A site rich in arginine, with a few hydrophobic side chains scattered over strands and a loop, poses a mixed chemical problem: a binder must accommodate positive charge, cover nonpolar surface and satisfy any polar groups it buries. Here that site belonged to a DUF982 domain-containing protein from Phyllobacterium, and the binder was an antibody Fv. All structures and outcomes below were predicted computationally, and none was tested by experiment.

Target sequence: MRRLRFESVTVETRHVGRYRVIASVDAAADFLAHDWPTEKGPIHLRARIACLDALENALSADEAREAFIEAAKESGILIRDDR

Starting design: VH: QVQLVQSGAEVKKPGSSVKVSCKASGGTLSNKAIGWVRQAPGQGLEWVGSVLPILDKANYARKFQGRVTITADKSSNIAYMELTSLRFEDTAVYYCARGADREDDGWLDLVPPELGVWGQGTTVTVSS VL: QSALTQPPSASGSPGQSVTISCTGTYNNDIDFNYVSWYQQHAGKVPKLMIFEVNKRPSGVPDRFSGSKSGNTASLTVSGLQAEDEADYYCSSIDRGQRLGVFGGGTKLTVL

Modelled complex:
Amino acid sequence: MRRLRFESVTVETRHVGRYRVIASVDAAADFLAHDWPTEKGPIHLRARIACLDALENALSADEAREAFIEAAKESGILIRDDR
Amino acid sequence: QVQLVQSGAEVKKPGSSVKVSCKASGGTLSNKAIGWVRQAPGQGLEWVGSVLPILDKANYARKFQGRVTITADKSSNIAYMELTSLRFEDTAVYYCARGADREDDGWLDLVPPELGVWGQGTTVTVSS
Amino acid sequence: QSALTQPPSASGSPGQSVTISCTGTYNNDIDFNYVSWYQQHAGKVPKLMIFEVNKRPSGVPDRFSGSKSGNTASLTVSGLQAEDEADYYCSSIDRGQRLGVFGGGTKLTVL
């Protein structure tokens, strides 16, 4: 069970009134790849790369978390950042 | 077993406000949406709004927008519905209700898909 | 006004089956994967009878069943008994308004 855990981030989804709670690099990578609700910008791509690098131990889980938050901000889907 | 206990009946004048409480026992309010549903005498069920306490988010039926505020106090396990500028047609029984327990799968719902646990109801009568 | 339409009344004799319909309109965002049904006896609080179209909560008899086809959901009460006389409401999620919606209700009379 390879989960680089981090403090949770809550984001909007394609379904109004449903929210996703992301608390690991693995979950972030999956959401970026399969469930992103809006247009994918350049910061989305950077977040995917950061998550892959963290899964290969080339980046920390917290650095991947920050990249995910920046992608969520770019797309206007960030609901909660637990810092 | 979760139970919802509501505050007592209220008689109010037109133009005033009412605040109904809903206390959960046997569980917490944390990640479960609390819905508010009303029923006027001889009428059907009508959705008022809901709150998801963990995100401090609420949503309201369009006809109540601007007159209703729904909140939750996670520390006391009490949800509240406040309705202002009361009219005669606001006379109804007001229910709080909670969605069913779900496995933690990293999802949160502001709108409960079903209402499995109901409070006993609070009668609000608007009379001049 | 309601995005869900139910017949105002239904009736049946003891031992028979009765089906109550719940139909959405073309112009709504009703999610028919999340249809629920509530029973309400006079002066009582509503009770959840069916959720997610066809699932029964613990303690609800299997003579209560649910189904859907297109934009219509149905509650079927088989082996009708006197205590089944009540008001029945369908409900679902309106994704456009980000809230639940109730049908207008059906008064079931047991003859």
């Amino acid at each position: 069970m390879r989960r680089l855990r981090f403090e949770s981030v809550t984001v909007e989804t394609r379904h109004v009134g449903r929210y996703r709670v992301i608390a690991s690099v693995d979950a972030a990578a999956d959401f970026l790849a399969h469930d992103w609700p809006t247009e994918k910008g350049p910061i989305h791509l950077r977040a995917r790369i950061a998550c892959l690098d963290a899964l290969e131990n080339a980046l920390s889980a917290d650095e991947a978390r920050e990249a995910f938050i920046e992608a969520a901000k770019e797309s206007g889907i960030l609901i909660r950042d637990d810092r | 077993q979760v139970q919802l206990v509501q505050s007592g009946a209220e008689v109010k004048k037109p133009g005033s406000s009412v605040k109904v409480s809903c206390k959960a026992s046997g569980g917490t309010l944390s990640n479960k949406a609390i819905g508010w549903v009303r029923q006027a005498p001889g009428q059907g069920l009508e959705w008022v709004g809901s709150v998801l306490p963990i995100l401090d988010k609420a949503n309201y039926a369009r006809k109540f927008q601007g007159r209703v505020t729904i909140t939750a106090d996670k520390s006391s396990n009490i949800a509240y519905m406040e309705l202002t500028s009361l009219r005669f047609e606001d006379t109804a029984v007001y229910y709080c209700a909670r969605g069913a327990d779900r496995e933690d799968d990293g999802w949160l719902d502001l709108v409960p898909p079903e209402l499995g646990v109901w409070g006993q109801g609070t009668t609000v009568t608007v009379s001049s | 006004q309601s995005a869900l339409t139910q017949p105002p009344s239904a009736s049946g004799s003891p031992g028979q089956s009765v089906t109550i319909s719940c139909t959405g309109t073309y112009n709504n965002d009703i999610d028919f994967n999340y249809v629920s049904w509530y029973q309400q006896h006079a002066g009582k609080v509503p009770k959840l009878m069916i959720f997610e179209v066809n699932k029964r909560p613990s303690g609800v008899p299997d003579r209560f069943s649910g189904s859907k086809s297109g934009n219509t959901a149905s509650l079927t009460v088989s082996g009708l008994q006197a205590e089944d006389e009540a008001d029945y409401y369908c409900s679902s999620i309106d994704r456009g308004q980000r809230l639940g919606v109730f049908g207008g209700g059906t008064k079931l009379t047991v003859l």

Binder residues carry HC or LC for the heavy or light chain, while unprefixed residues belong to the target. Numbering runs sequentially along each chain. Each variant was built on and compared with the reference, the best design up to that point.

At the start, HC G106, HC L108 and HC L110 in CDR-H3 formed main-chain hydrogen bonds with V21, Y19 and G17, respectively, and HC D109 made a salt bridge with R18. In CDR-H2, HC L55 rested against T10, Y19, I79 and R80, and HC K57 against Y19 and I79. LC R98 touched V16.

The first variant, HC G106M+L110M, had weaker predicted binding. Both methionines kept the main-chain pairing and added packing, HC M106 on R20 and HC M110 on Y19. However, the backbone of HC 105 and HC 106 stopped hydrogen bonding to R20, suggesting that the extra bulk shifted the loop.

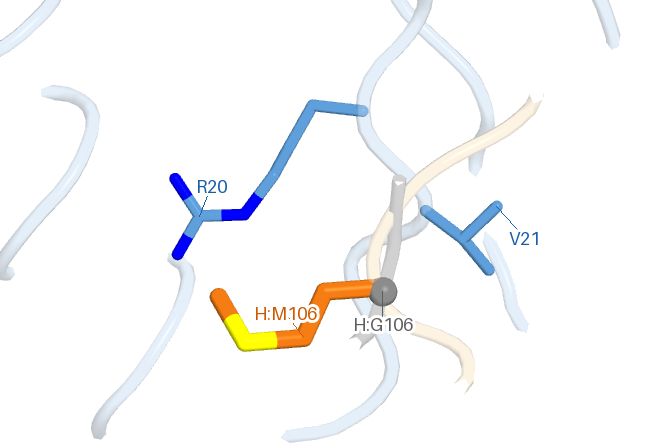
HC G106M beside R20 and V21, with the old residue gray, the new side chain orange and target residues blue. In every panel, a dashed line is a polar contact in that particular model; only those that persist from model to model count as bonds in the text.

With HC R102S+V111I, predicted binding was stronger, and this became the reference. HC 102 had no steady target contact in either form, and HC 111 only grazed G17. The contacts leave the gain unexplained, although removing a positive charge from CDR-H3 may suit an arginine-rich site.

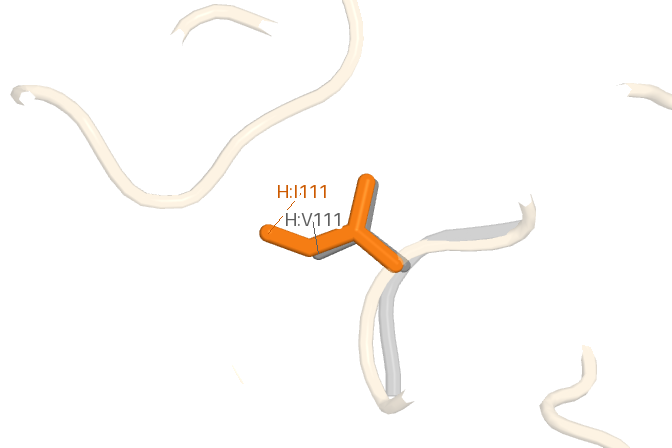
HC V111I, with no target residue near enough to be drawn.

HC G106V+L108V made predicted binding much weaker. The main-chain bonds to V21 and Y19 survived, and HC V108 still packed on both residues, but HC V106 exchanged glycine's hydrogen bond to R20 for packing. Valine branches close to the backbone and may have constrained the loop awkwardly.

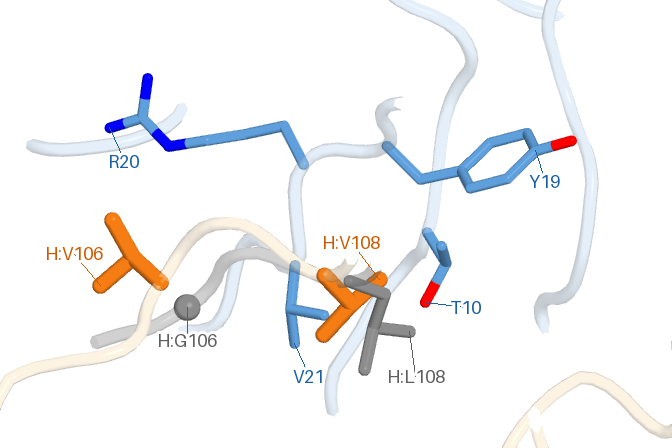
HC G106V+L108V with T10, Y19, R20 and V21.

Combining HC D105T+L108M+L110W with LC Y34R gave weaker predicted binding. HC W110 spread across V16 through Y19, but HC T105 lost the hydrogen bond to R20 and HC M108 no longer packed on Y19. LC R34 bonded to the V16 backbone while sitting close to R18, where repulsion may have offset the added contact.

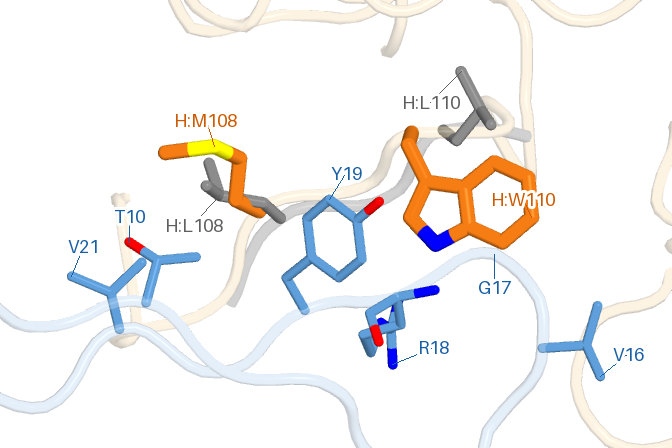
HC L108M+L110W with T10, V16 through Y19, and V21.

Predicted binding was far weaker for HC I54V+K57E+L108Y+I111H. These mutations altered residues that had contacted R80, I79, Y19 and V21. The complex could not be placed reliably, so new contacts could not be read.

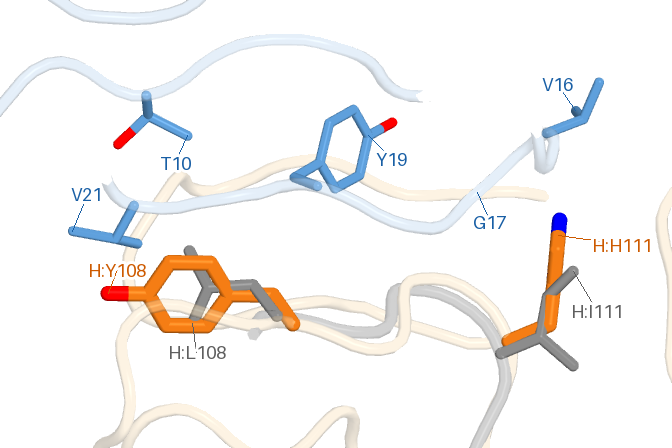
HC L108Y+I111H, laid onto the earlier pose, with T10, V16, G17, Y19 and V21.

HC K57I+D105W+G106Y+D109E came out weaker in predicted binding. HC E109 preserved the R18 salt bridge, but HC I57 reached Y19 without I79. Both aromatics gave up backbone hydrogen bonds to R20: HC Y106 packed on it instead, and HC W105 merely brushed V21. Larger side chains apparently offered little compensation.

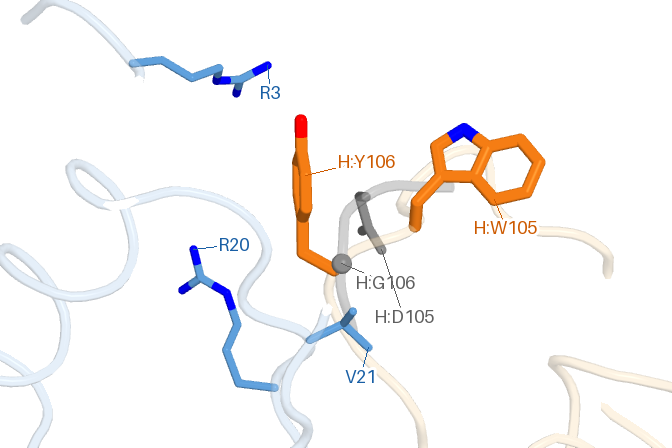
HC D105W+G106Y with R3, R20 and V21.

For HC L55F+D109A, predicted binding was much weaker, and no dependable pose emerged. Alanine cannot form a salt bridge with R18, and phenylalanine may have fitted poorly where leucine lay between Y19 and R80. Either mutation could have been responsible.

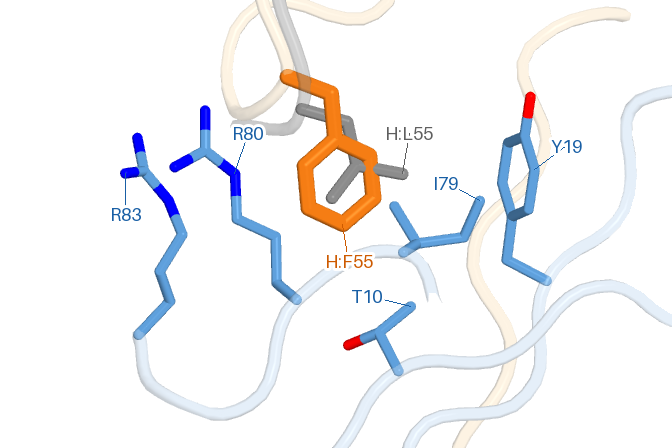
HC L55F with T10, Y19, I79, R80 and R83.

HC L29I+W107I together with LC Y34L+L99G produced stronger predicted binding and replaced the reference. HC I107 kept tryptophan's packing on R18 but not on R20, while the other mutated residues made no steady contact. LC R95 settled against V16, and the HC G106 hydrogen bond to R20 disappeared, so that bond was evidently dispensable. The contacts offer no clear reason for the gain.

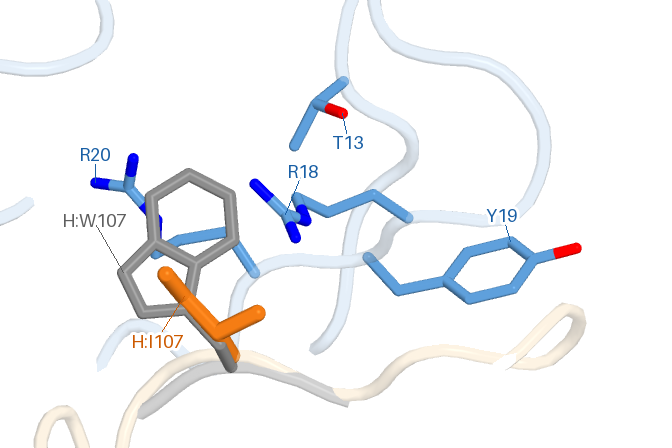
HC W107I with T13, R18, Y19 and R20.

Pairing HC K57F with LC R95Y left predicted binding weaker. Phenylalanine covered Y19 and I79 as lysine had, but tyrosine only skimmed H15 and V16, loosening arginine's packing on V16. Lysine and arginine have flexible hydrocarbon stems, which may follow these surfaces better than rigid rings do.

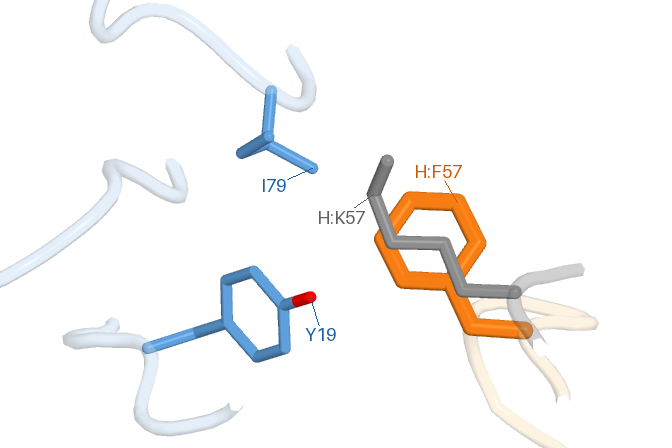
HC K57F with Y19 and I79.

Far weaker predicted binding followed HC K57W+L108T+I111W. Bulky rings replaced residues that had packed on Y19, I79 and G17, and a small polar side chain replaced the leucine on V21. Without a trustworthy pose, their effects could not be separated.

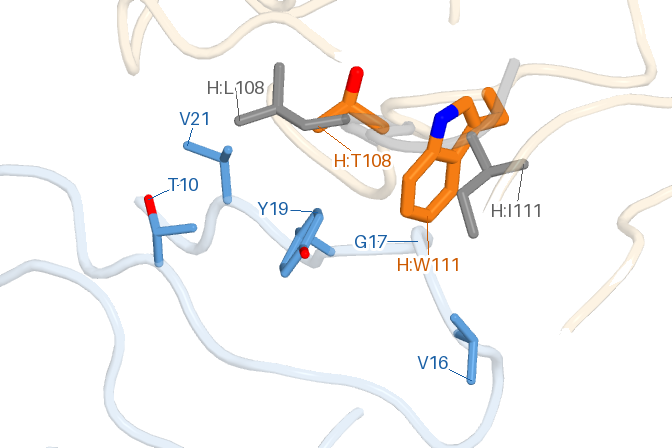
HC L108T+I111W with T10, V16, G17, Y19 and V21.

The variant HC L52Y+L55I showed weaker predicted binding. HC I55 retained Y19 and I79 but lost T10 and R80, while HC Y52 gave up leucine's light touch on Y19. HC K57 also lost its packing. Since isoleucine is as hydrophobic as leucine, shape probably mattered in CDR-H2.

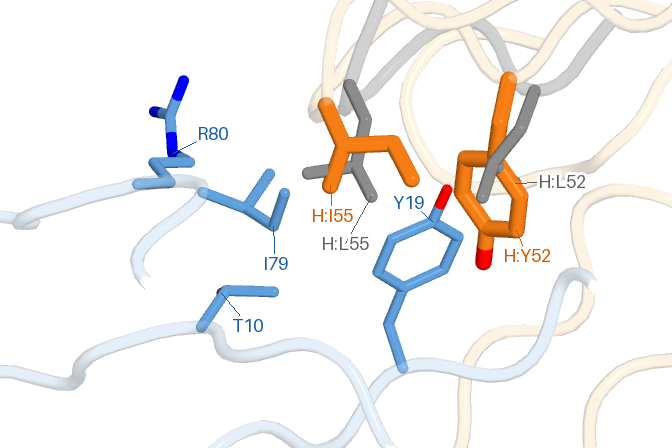
HC L52Y+L55I with T10, Y19, I79 and R80.

With HC L55R plus LC R98Y, predicted binding became much weaker. LC Y98 still packed on V16, but HC R55 held only T10, abandoning Y19, I79 and R80. A positive charge was plausibly a poor match for a largely nonpolar patch bordered by arginine.

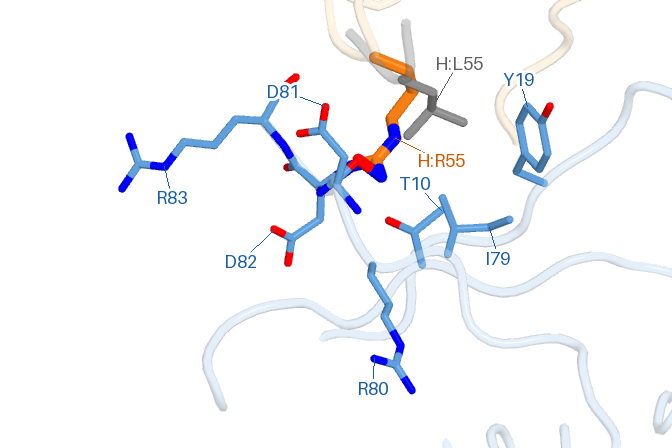
HC L55R with T10, Y19 and I79 through R83.

HC D105P with LC F32Y+N33D yielded stronger predicted binding and became the reference. LC D33 in CDR-L1 formed a salt bridge with R14, where asparagine had made no steady contact. HC P105 and LC Y32 stayed off the target, but HC D104 now paired with R20, HC I107 packed on R20, and HC L108 regained Y19. Proline may have steadied CDR-H3, although no mutation was tested alone.

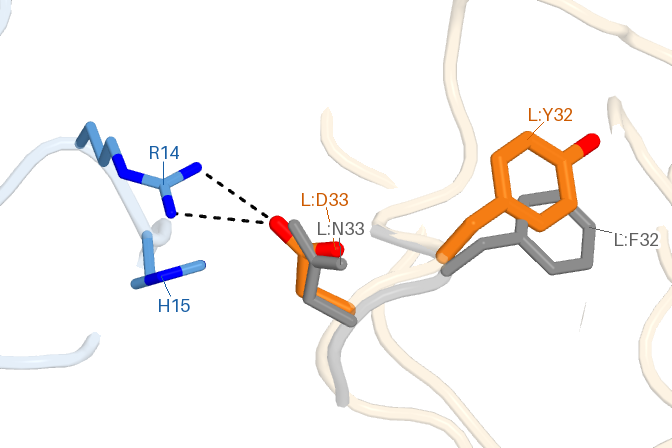
LC F32Y+N33D with R14 and H15, the old binder laid onto the new pose.

Predicted binding turned out far weaker with HC D104N+L108F+I111P and LC I93V. Neutral HC N104 lost the R20 salt bridge, and HC F108 kept its main-chain bond to Y19 but no longer packed on it. HC P111 left the target, and LC V93 loosened on V16. Losses of both charge pairing and packing likely contributed.

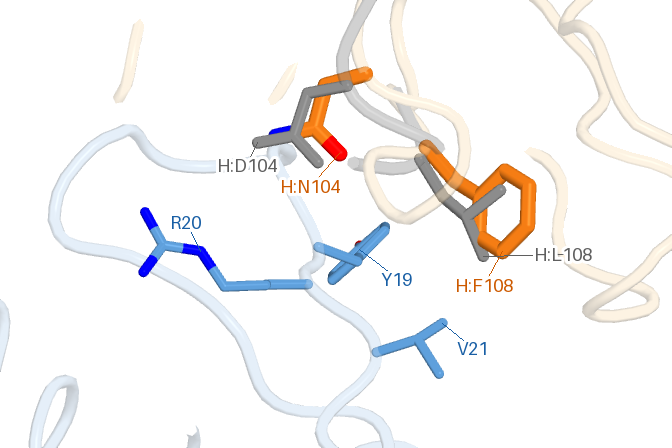
HC D104N+L108F with Y19, R20 and V21.

LC I93V+Q97E left predicted binding essentially unchanged, and the reference stayed. Valine still packed on V16, and LC 97 remained out of contact. The salt bridge from LC D33 to R14 vanished, suggesting that it was not essential. The result also pointed to the HC mutations as the likelier cause of the preceding loss.

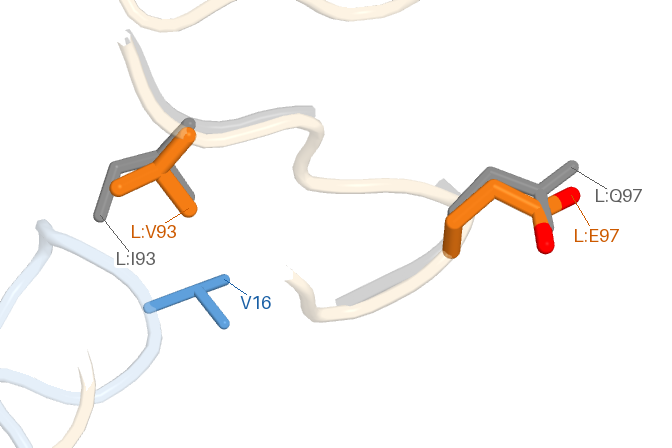
LC I93V+Q97E with V16.

For HC L52G+L55M+G106D with LC L34P, predicted binding was markedly weaker. HC G52 lost Y19, and HC M55 packed on I79 and R80 but dropped Y19 and the backbone hydrogen bond to R80. LC P34 lost the packing that leucine had by then acquired on H15 and R18. HC D106 kept its main-chain bond to V21 but gained no salt bridge. Uncovering Y19 was probably part of the cost.

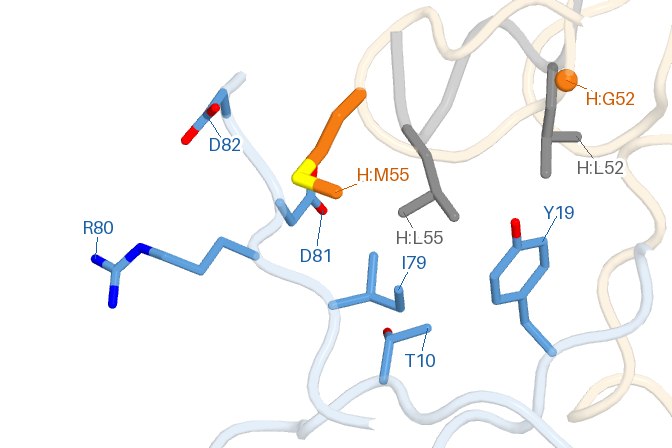
HC L52G+L55M with T10, Y19 and I79 through D82.

HC G106D+P113R plus LC R95F gave much weaker predicted binding, with no reliable pose. The mutations replaced the glycine paired with V21, put a positive charge at a position that had grazed R18, and altered a V16 contact. Any of these might have unsettled the interface.

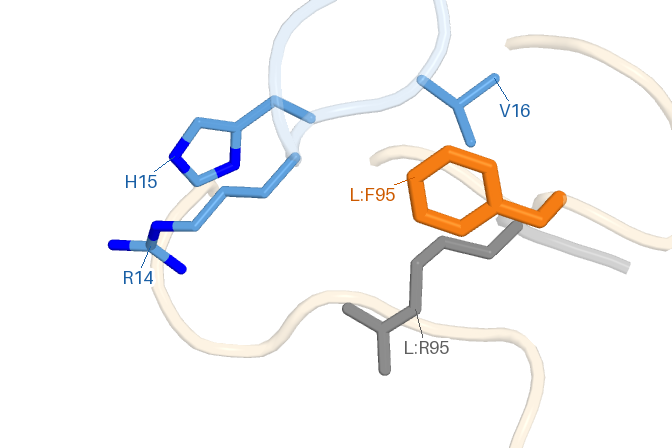
LC R95F, laid onto the earlier pose, with R14, H15 and V16.

The best design overall carried HC L29I+R102S+D105P+W107I+V111I and LC F32Y+N33D+Y34L+L99G. Its predicted binding was much stronger than that of the starting design, and its interface was modelled with confidence.

Final design: VH: QVQLVQSGAEVKKPGSSVKVSCKASGGTISNKAIGWVRQAPGQGLEWVGSVLPILDKANYARKFQGRVTITADKSSNIAYMELTSLRFEDTAVYYCARGADSEDPGILDLIPPELGVWGQGTTVTVSS VL: QSALTQPPSASGSPGQSVTISCTGTYNNDIDYDLVSWYQQHAGKVPKLMIFEVNKRPSGVPDRFSGSKSGNTASLTVSGLQAEDEADYYCSSIDRGQRGGVFGGGTKLTVL

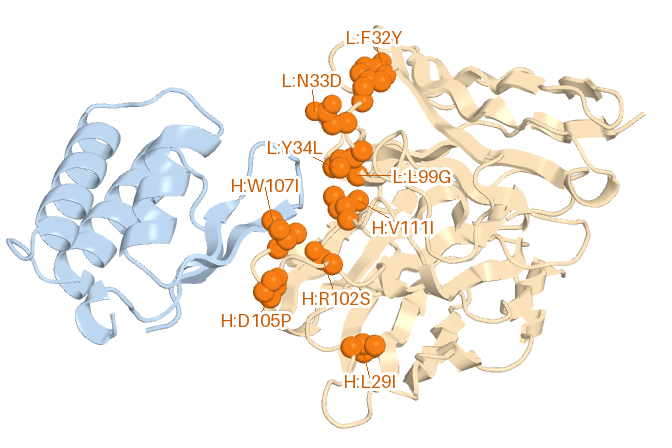
The final complex, with the target pale blue, the binder pale orange and side chains that differ from the start as orange spheres.

The predictions favored a binder that ran its CDR-H3 main chain along G17, Y19 and V21, with glycine at HC 106 and leucines at HC 108 and HC 110. Around Y19, I79 and R80, they favored leucines at HC 52 and HC 55 and the long lysine at HC 57. The target's arginines were met by carboxylates: HC D104 at R20, HC D109 and LC E52 at R18, and, less critically, LC D33 at R14. Aliphatic HC I107 and LC L34 lay against R18, while LC I93, LC R95 and LC R98 covered V16, the last also pairing with E12.

The changes to avoid, judging from mutations made in combination, were a side chain at HC 106, reshaping the leucines at HC 55 or HC 108, removing the acids facing R18 and R20, and placing positive charge near R18 or R80. Added aromatic bulk at these contact positions never accompanied stronger predicted binding.